Substitutions in a minibinder against 2-amino-4-hydroxy-6-hydroxymethyldihydropteridine pyrophosphokinase

The target was 2-amino-4-hydroxy-6-hydroxymethyldihydropteridine pyrophosphokinase from Saprospirales bacterium.

Target sequence: MRPKTKLPKETVFLGLGSNLGNREDHLINAIDALNGDEIQIKAHSSVFETEAWGDENLKPFLNMVIQIETTLPPLQLLQRVESIERQLGRKSGKGMFQNRNIDIDILLFGKHIVDLENLKIPHRGLPVRSFVLEPLNELAPDLIHPVSGKTIRQLLRECPDDSRVIKRETPLNIPGAGS

Starting minibinder sequence: MKKKDGIWIWIDENKIYIYASEKYVEKAAELLGLEPEEDGDFYLFIYEIDKSKSEKEQRNLILKFLKEIKK

In silico complex, binder last:
Amino acid sequence: MRPKTKLPKETVFLGLGSNLGNREDHLINAIDALNGDEIQIKAHSSVFETEAWGDENLKPFLNMVIQIETTLPPLQLLQRVESIERQLGRKSGKGMFQNRNIDIDILLFGKHIVDLENLKIPHRGLPVRSFVLEPLNELAPDLIHPVSGKTIRQLLRECPDDSRVIKRETPLNIPGAGS
Amino acid sequence: MKKKDGIWIWIDENKIYIYASEKYVEKAAELLGLEPEEDGDFYLFIYEIDKSKSEKEQRNLILKFLKEIKK
Repeated sequence: MRPKTKLPKETVFLGLGSNLGNREDHLINAIDALNGDEIQIKAHSSVFETEAWGDENLKPFLNMVIQIETTLPPLQLLQRVESIERQLGRKSGKGMFQNRNIDIDILLFGKHIVDLENLKIPHRGLPVRSFVLEPLNELAPDLIHPVSGKTIRQLLRECPDDSRVIKRETPLNIPGAGS
Repeated sequence: MKKKDGIWIWIDENKIYIYASEKYVEKAAELLGLEPEEDGDFYLFIYEIDKSKSEKEQRNLILKFLKEIKK
């Protein structure tokens, strides 16, 4: 987009998910890999577990949402996210490139609306998935969705997804947070 | 090479910034009544917002544009 132009900082919400291997470590490693000069982690939700109903071969997901600030434009942030997913998938699942140890989704990017072939912001799953809305509601219940005009709290109340989403009470052990 | 077809919109102050890829630039210019400025792989339109318009009215304007551009 504007790859060499630095934009003002924007508040962005990312969805993190893992259902393979050490799920907690994958979440922690993704947060660590994201944090840097151009991306600052500002807050994170609790971790939520979605039970794998009806599929005995699929491990349950751990999902969480993080709030970041970034000067990267949306397409550059997408490239960064995809690079991290590749590195953590390859590093964590040697010989398992078709399985994803980590998914990182751009949920909201300030009030931007992006409708590009390979990037949709707000994320299309946001208003219809409890595993996205529960952690996002924890961080930003009064945030206005730029397309629907509804708050996250309202979207969660109206969400058609009745899947069980269970908040994990044990916090992630994020390096540097407690030292 | 990945094509960057589509539309990217945001509001800053009293202006709506609209990036349109080449596929959409002619129709965007027609709908907005504006001339584009080329900016990399996209064409930029800056649409001035009447300060009296609410956030809801601004959102509805953007959504109408997005619906029309894809017809």

All structures and binding outcomes below were computed from models of the two proteins together, and none was measured.

(1) Leu63Phe was predicted to impair binding relative to the starting design. Leu63, in the binder's second helix, had rested against Val147 in a target loop, whereas phenylalanine made no lasting contact with the target. Both side chains are hydrophobic, so the difference was probably one of shape, with a rigid ring fitting less well than a branched aliphatic group. The starting design remained the running best.

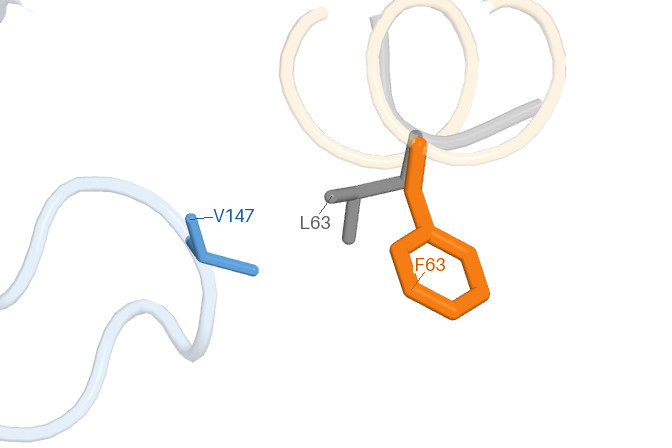
Leu63Phe beside target Val147, with the old side chain in gray, the new one in orange and the target in blue. Each close-up shows one of several predicted models, with close polar atoms joined by dashes; only those that persist from model to model count as bonds in the text.

(2) The Ile7Asn/Trp8Arg/Tyr19Met candidate was predicted to bind much worse and was discarded. In the binder's first strand, Ile7 had formed a backbone hydrogen bond with target Asp115, while Trp8 lay against target Pro74, His112 and Val114 and hydrogen-bonded to the histidine. Tyr19, in the second strand, had touched target Arg2. The candidate could not be placed reliably on the target, so its contacts were unknown. A charged arginine would plausibly suit the largely nonpolar Trp8 site poorly, but the three effects could not be separated.

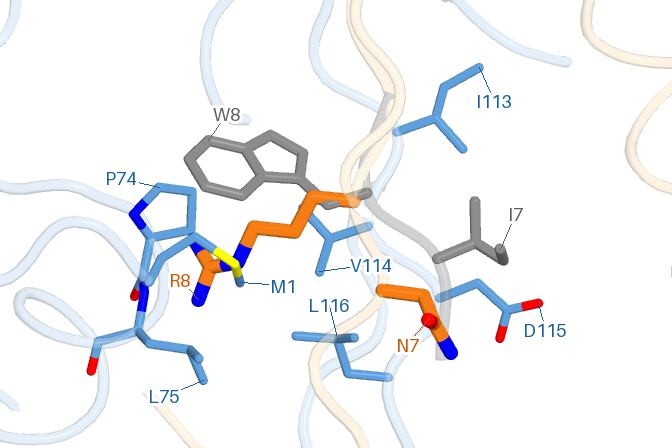
Trp8Arg and Ile7Asn, with the variant superposed on the earlier design's pose, near target Met1, Pro74, Leu75 and Ile113 to Leu116.

(3) Trp10Leu, in the first strand, was predicted to be damaging and was not kept. Leucine touched target His112, as tryptophan had, and binder Phe42 gained a contact with target Leu75, so no lost partner accounted for the result. One possibility was that a flat aromatic face fits against the histidine ring better than an aliphatic side chain does.

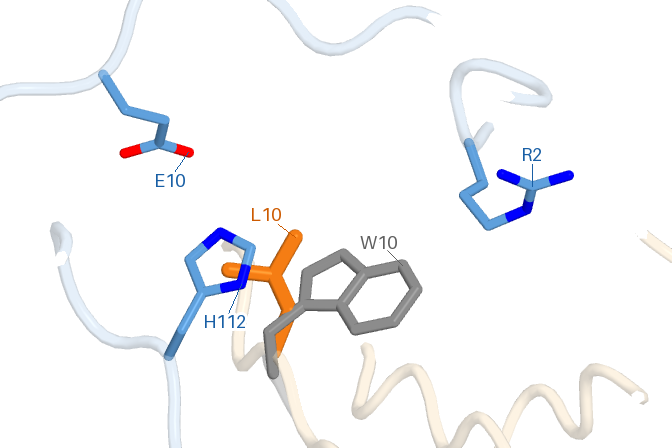
Trp10Leu with target Arg2, Glu10 and His112.

(4) Ile9Val was predicted to improve binding, and this candidate became the running best. The shorter residue preserved the first strand's backbone hydrogen bond with target Ile113 and, being β-branched like isoleucine, remained well suited to a strand. The new contacts arose elsewhere, between binder Leu66 and target Ile113, binder Phe42 and target Leu75, and binder Asp39 and target Lys4. Removing a methyl group may have let the binder settle more closely against the target.

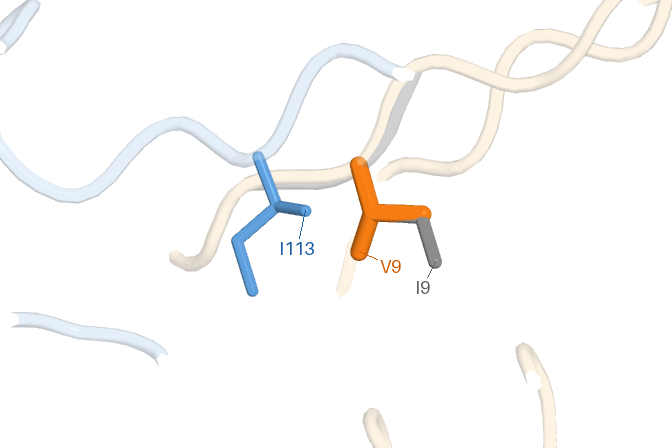
Ile9Val beside target Ile113.

(5) Trp10Phe was predicted to be tolerated, leaving the running best unchanged. Tryptophan had by now touched both Leu7 and His112 of the target, and phenylalanine retained only the histidine. Contacts of binder Lys4 with target Leu75 and of binder Asp39 with target Lys4 also lapsed, at no evident net cost. Taken with the leucine result, this suggested that aromatic character mattered more at position 10 than the full size of an indole.

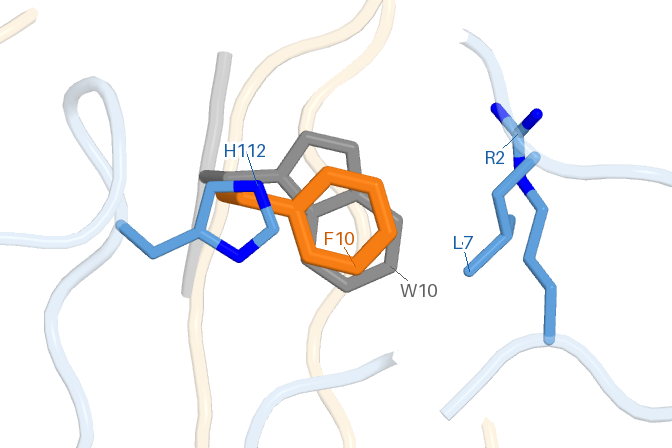
Trp10Phe with target Arg2, Leu7 and His112.

(6) Asp39Pro/Phe42Leu/Leu44Val was predicted to impair binding severely and was set aside. Asp39, in the binder's third strand, had touched target Lys4, and Phe42, in the fourth, had lain against target Leu75 and Leu116. Neither replacement maintained a target contact, position 44 had none before or after, and binder Trp8 lost its contact with target Leu7. Proline lacks the amide hydrogen used in strand pairing and may have distorted the binder's sheet, although no single substitution could be blamed.

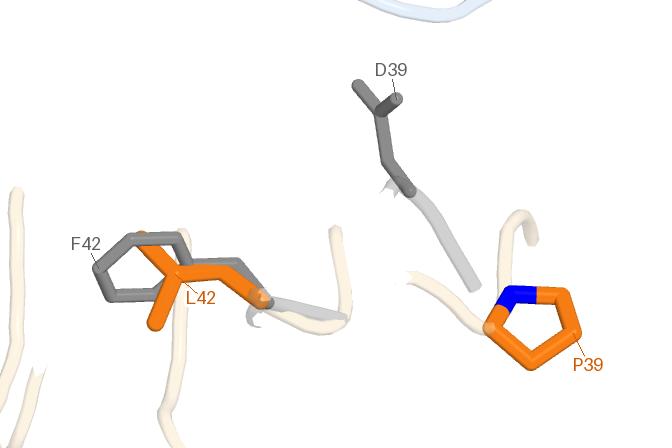
Asp39Pro and Phe42Leu, with the old binder superposed on the new pose and no target residue near enough to be drawn.

(7) The Ile11Pro candidate was predicted to bind better and replaced the running best. Ile11, toward the end of the first strand, had no persistent partner on the target, whereas proline packed against Lys111 in a target loop. Its ring offered a compact nonpolar surface of the kind that can lie along a lysine's methylene chain. Proline also restricts the backbone, which may have been useful here, just beyond the stretch paired with the target's strand.

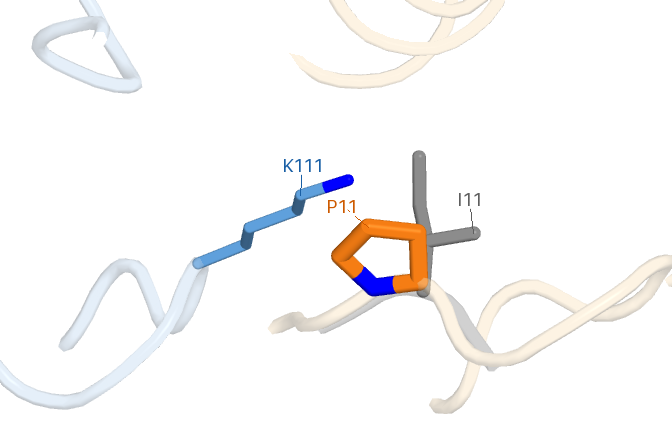
Ile11Pro beside target Lys111.

(8) Trp10Phe, now in the presence of Pro11, was predicted to leave binding essentially unchanged and was not adopted. Both the old and the new ring lay against target His112. The agreement with candidate 5 supported the inference that either aromatic residue could serve this histidine.

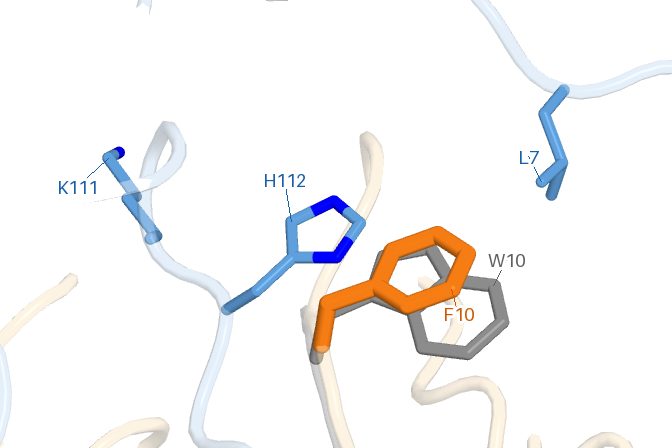
Trp10Phe with target Leu7, Lys111 and His112.

(9) Asp12Tyr was predicted to be neutral, and the running best stood. Aspartate at this first-strand position had made no regular target contact, while tyrosine reached target Pro8, a common type of partner for an aromatic ring. Binder Trp10 also gained contact with Pro8 and hydrogen bonds to target Glu10 and His112. Why these additions brought no predicted benefit was not apparent from the contacts.

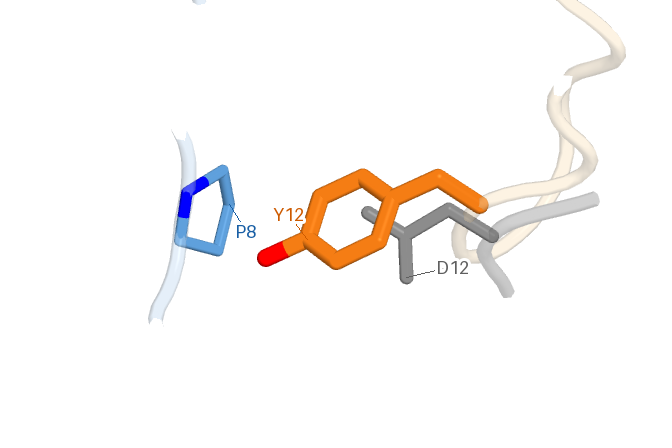
Asp12Tyr beside target Pro8.

(10) Trp8Phe/Asp39Ser/Asp41Asn was predicted to be highly damaging and was dropped. Binder Trp8 had spanned target Pro3, Leu7, Pro74, His112 and Val114, with a hydrogen bond to His112. Phenylalanine, which is smaller and has no ring NH, reached only Val114. Ser39 lost the aspartate's contacts with target Pro3 and Lys4, and Asn41, in a binder loop, lost a marginal one with target Met1. The shrunken footprint at position 8 was a likely contributor, but it was confounded with the removal of two negative charges near the target's basic N-terminal segment.

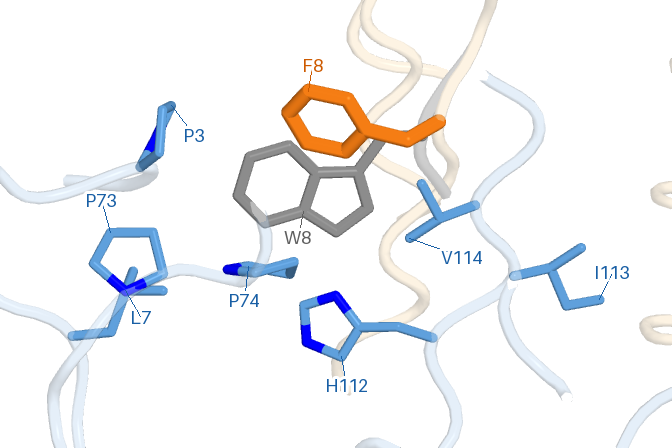
Trp8Phe among target Pro3, Leu7, Pro73, Pro74, His112, Ile113 and Val114.

(11) Lys4Pro/Trp10Phe/Asp12Tyr was predicted to be advantageous, and all three substitutions were carried into a new running best. In the binder's N-terminal loop, Lys4 had grazed target Leu116, and proline grazed both Leu116 and Leu75. Phe10 added target Leu7 to the existing His112 contact, and Tyr12 lay against target Pro8. Binder Asp39 gained hydrogen bonds to the side chain and backbone of target Thr5, and binder Asp41 formed a backbone hydrogen bond with target Met1. Trp10Phe and Asp12Tyr had each been neutral alone, so the gain could have reflected stiffening of the loop by Pro4 or cooperation among the substitutions. Lys4Pro was not tested separately.

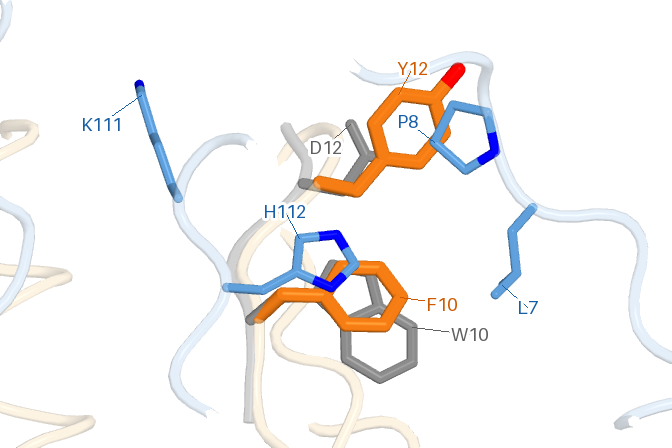
Trp10Phe and Asp12Tyr with target Leu7, Pro8, Lys111 and His112.

(12) Asp5Val was predicted to have little effect on binding and was not retained. Asp5, in the binder's N-terminal loop, had made a backbone hydrogen bond with target Glu117 while holding a like charge nearby. Valine kept the bond, removed the charge and packed against the glutamate. Binder Pro4 and Asp39 gained packing with target Leu116 and Lys4, respectively, but binder Asp41 lost its backbone pairing with target Met1. Either the repulsion had been mild or its relief was offset.

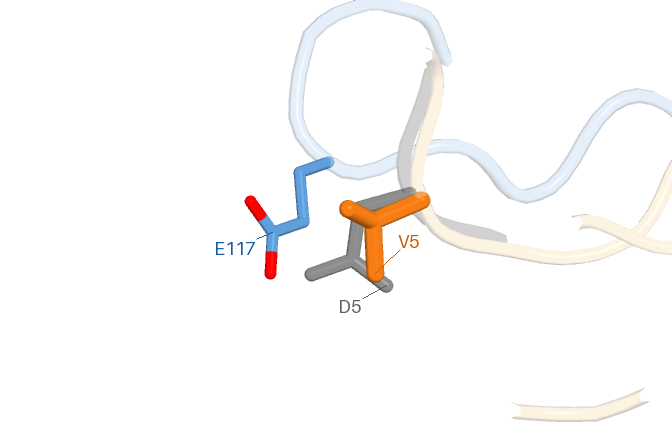
Asp5Val beside target Glu117.

(13) Leu66Met, in the second helix, was predicted to be tolerated and did not displace the running best. Leucine had packed against target Ile113, whereas the more flexible methionine only brushed Ile113 and Asp115. The position seemed able to accept a looser hydrophobic fit.

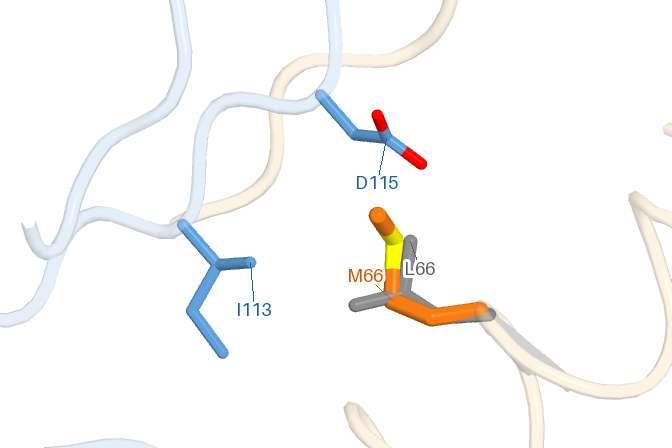
Leu66Met with target Ile113 and Asp115.

(14) The Trp8Ser/Asp39Gln/Asp41Trp candidate was predicted to bind worse and was rejected. Of the broad target surface covered by Trp8, serine touched only Val114, and the hydrogen bond to His112 disappeared. Binder Asp39 had packed against target Pro3 and hydrogen-bonded to Lys4 and Thr5, but glutamine merely skimmed target Arg2. Trp41 lost the aspartate's packing and hydrogen bonds with target Met1. Binder Tyr19 also left target Pro3, although binder Pro4 gained packing with target Leu75. As in candidate 10, the same three positions changed together, so the penalty could not be apportioned.

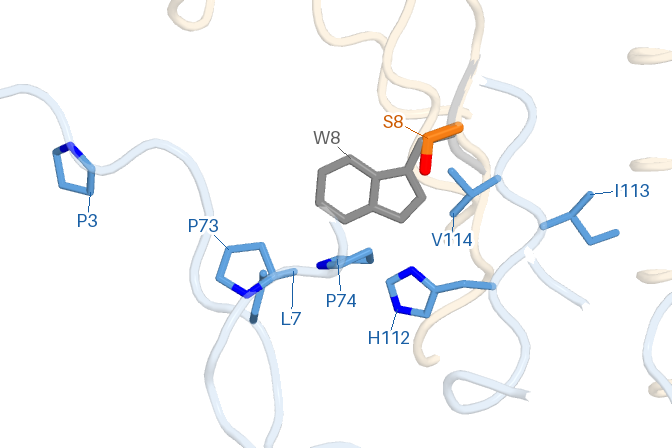
Trp8Ser among target Pro3, Leu7, Pro73, Pro74, His112, Ile113 and Val114.

(15) Phe42Ala was predicted to bind about as well as the running best, which was kept. Removing the ring from the fourth strand abolished its contacts with target Leu75 and Leu116. Target Met1 instead met binder Ala42, Trp8 and Tyr19, giving up its hydrogen bonds to binder Asp41, and binder Pro4 packed against Leu75. This rearrangement may have compensated for the missing ring. It also made the loss of Phe42 a less likely sole explanation for candidate 6.

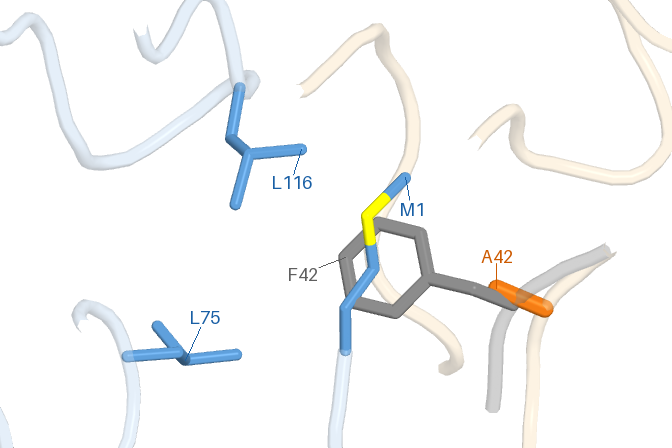
Phe42Ala with target Met1, Leu75 and Leu116.

(16) Ile7Val was predicted to make no appreciable difference and was not carried forward. Both residues formed the first strand's backbone hydrogen bond with target Asp115. Because this interaction involved the main chain, a smaller residue that also favors strands was apparently sufficient.

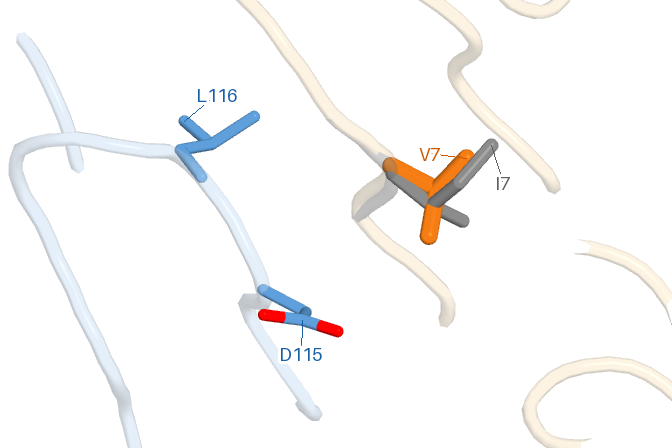
Ile7Val with target Asp115 and Leu116.

The best design overall was candidate 11, which differed from the start by Lys4Pro/Ile9Val/Trp10Phe/Ile11Pro/Asp12Tyr. It was predicted to bind much better than the starting design, and its interface was modeled with confidence.

Final minibinder sequence: MKKPDGIWVFPYENKIYIYASEKYVEKAAELLGLEPEEDGDFYLFIYEIDKSKSEKEQRNLILKFLKEIKK

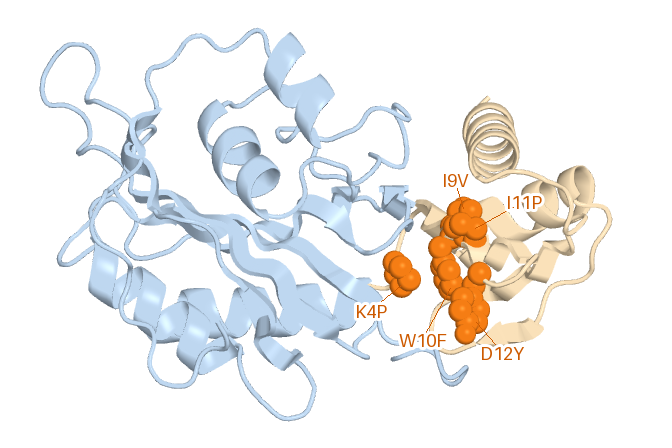
The whole final complex, with the target in pale blue, the binder in pale orange and the side chains that differ from the start as orange spheres.

Taken together, the predictions favored a binder that paired its backbone with the target's, through binder positions 5, 7 and 9 opposite target Glu117, Asp115 and Ile113. Isoleucine or valine served at position 7, and valine was preferred at position 9. Along this strand, the models favored an aromatic residue at position 10 against target His112 and proline at position 11 against target Lys111. Trp8 covered the patch around target Pro74 and Val114, while binder Asp39 and Asp41 held the target's N-terminal segment. Every candidate that replaced Trp8 or either aspartate was predicted to bind worse, though none changed one of them alone. Binder Pro4 and Tyr12 were favored only in combination with Phe10.

On the binder's second helix, the predictions favored Leu63 against target Val147 and accepted leucine or methionine at position 66 near target Ile113. The helix also formed salt bridges from Glu55 to target Lys111 and from Lys70 to target Asp115, and its Arg59 packed against target Pro146 and Gly149, but these residues were never varied. Binder positions 5 and 42 tolerated valine and alanine, respectively. The predictions argued against phenylalanine at position 63, leucine at position 10, and combined changes that disturbed Trp8 or the sheet around Asp39.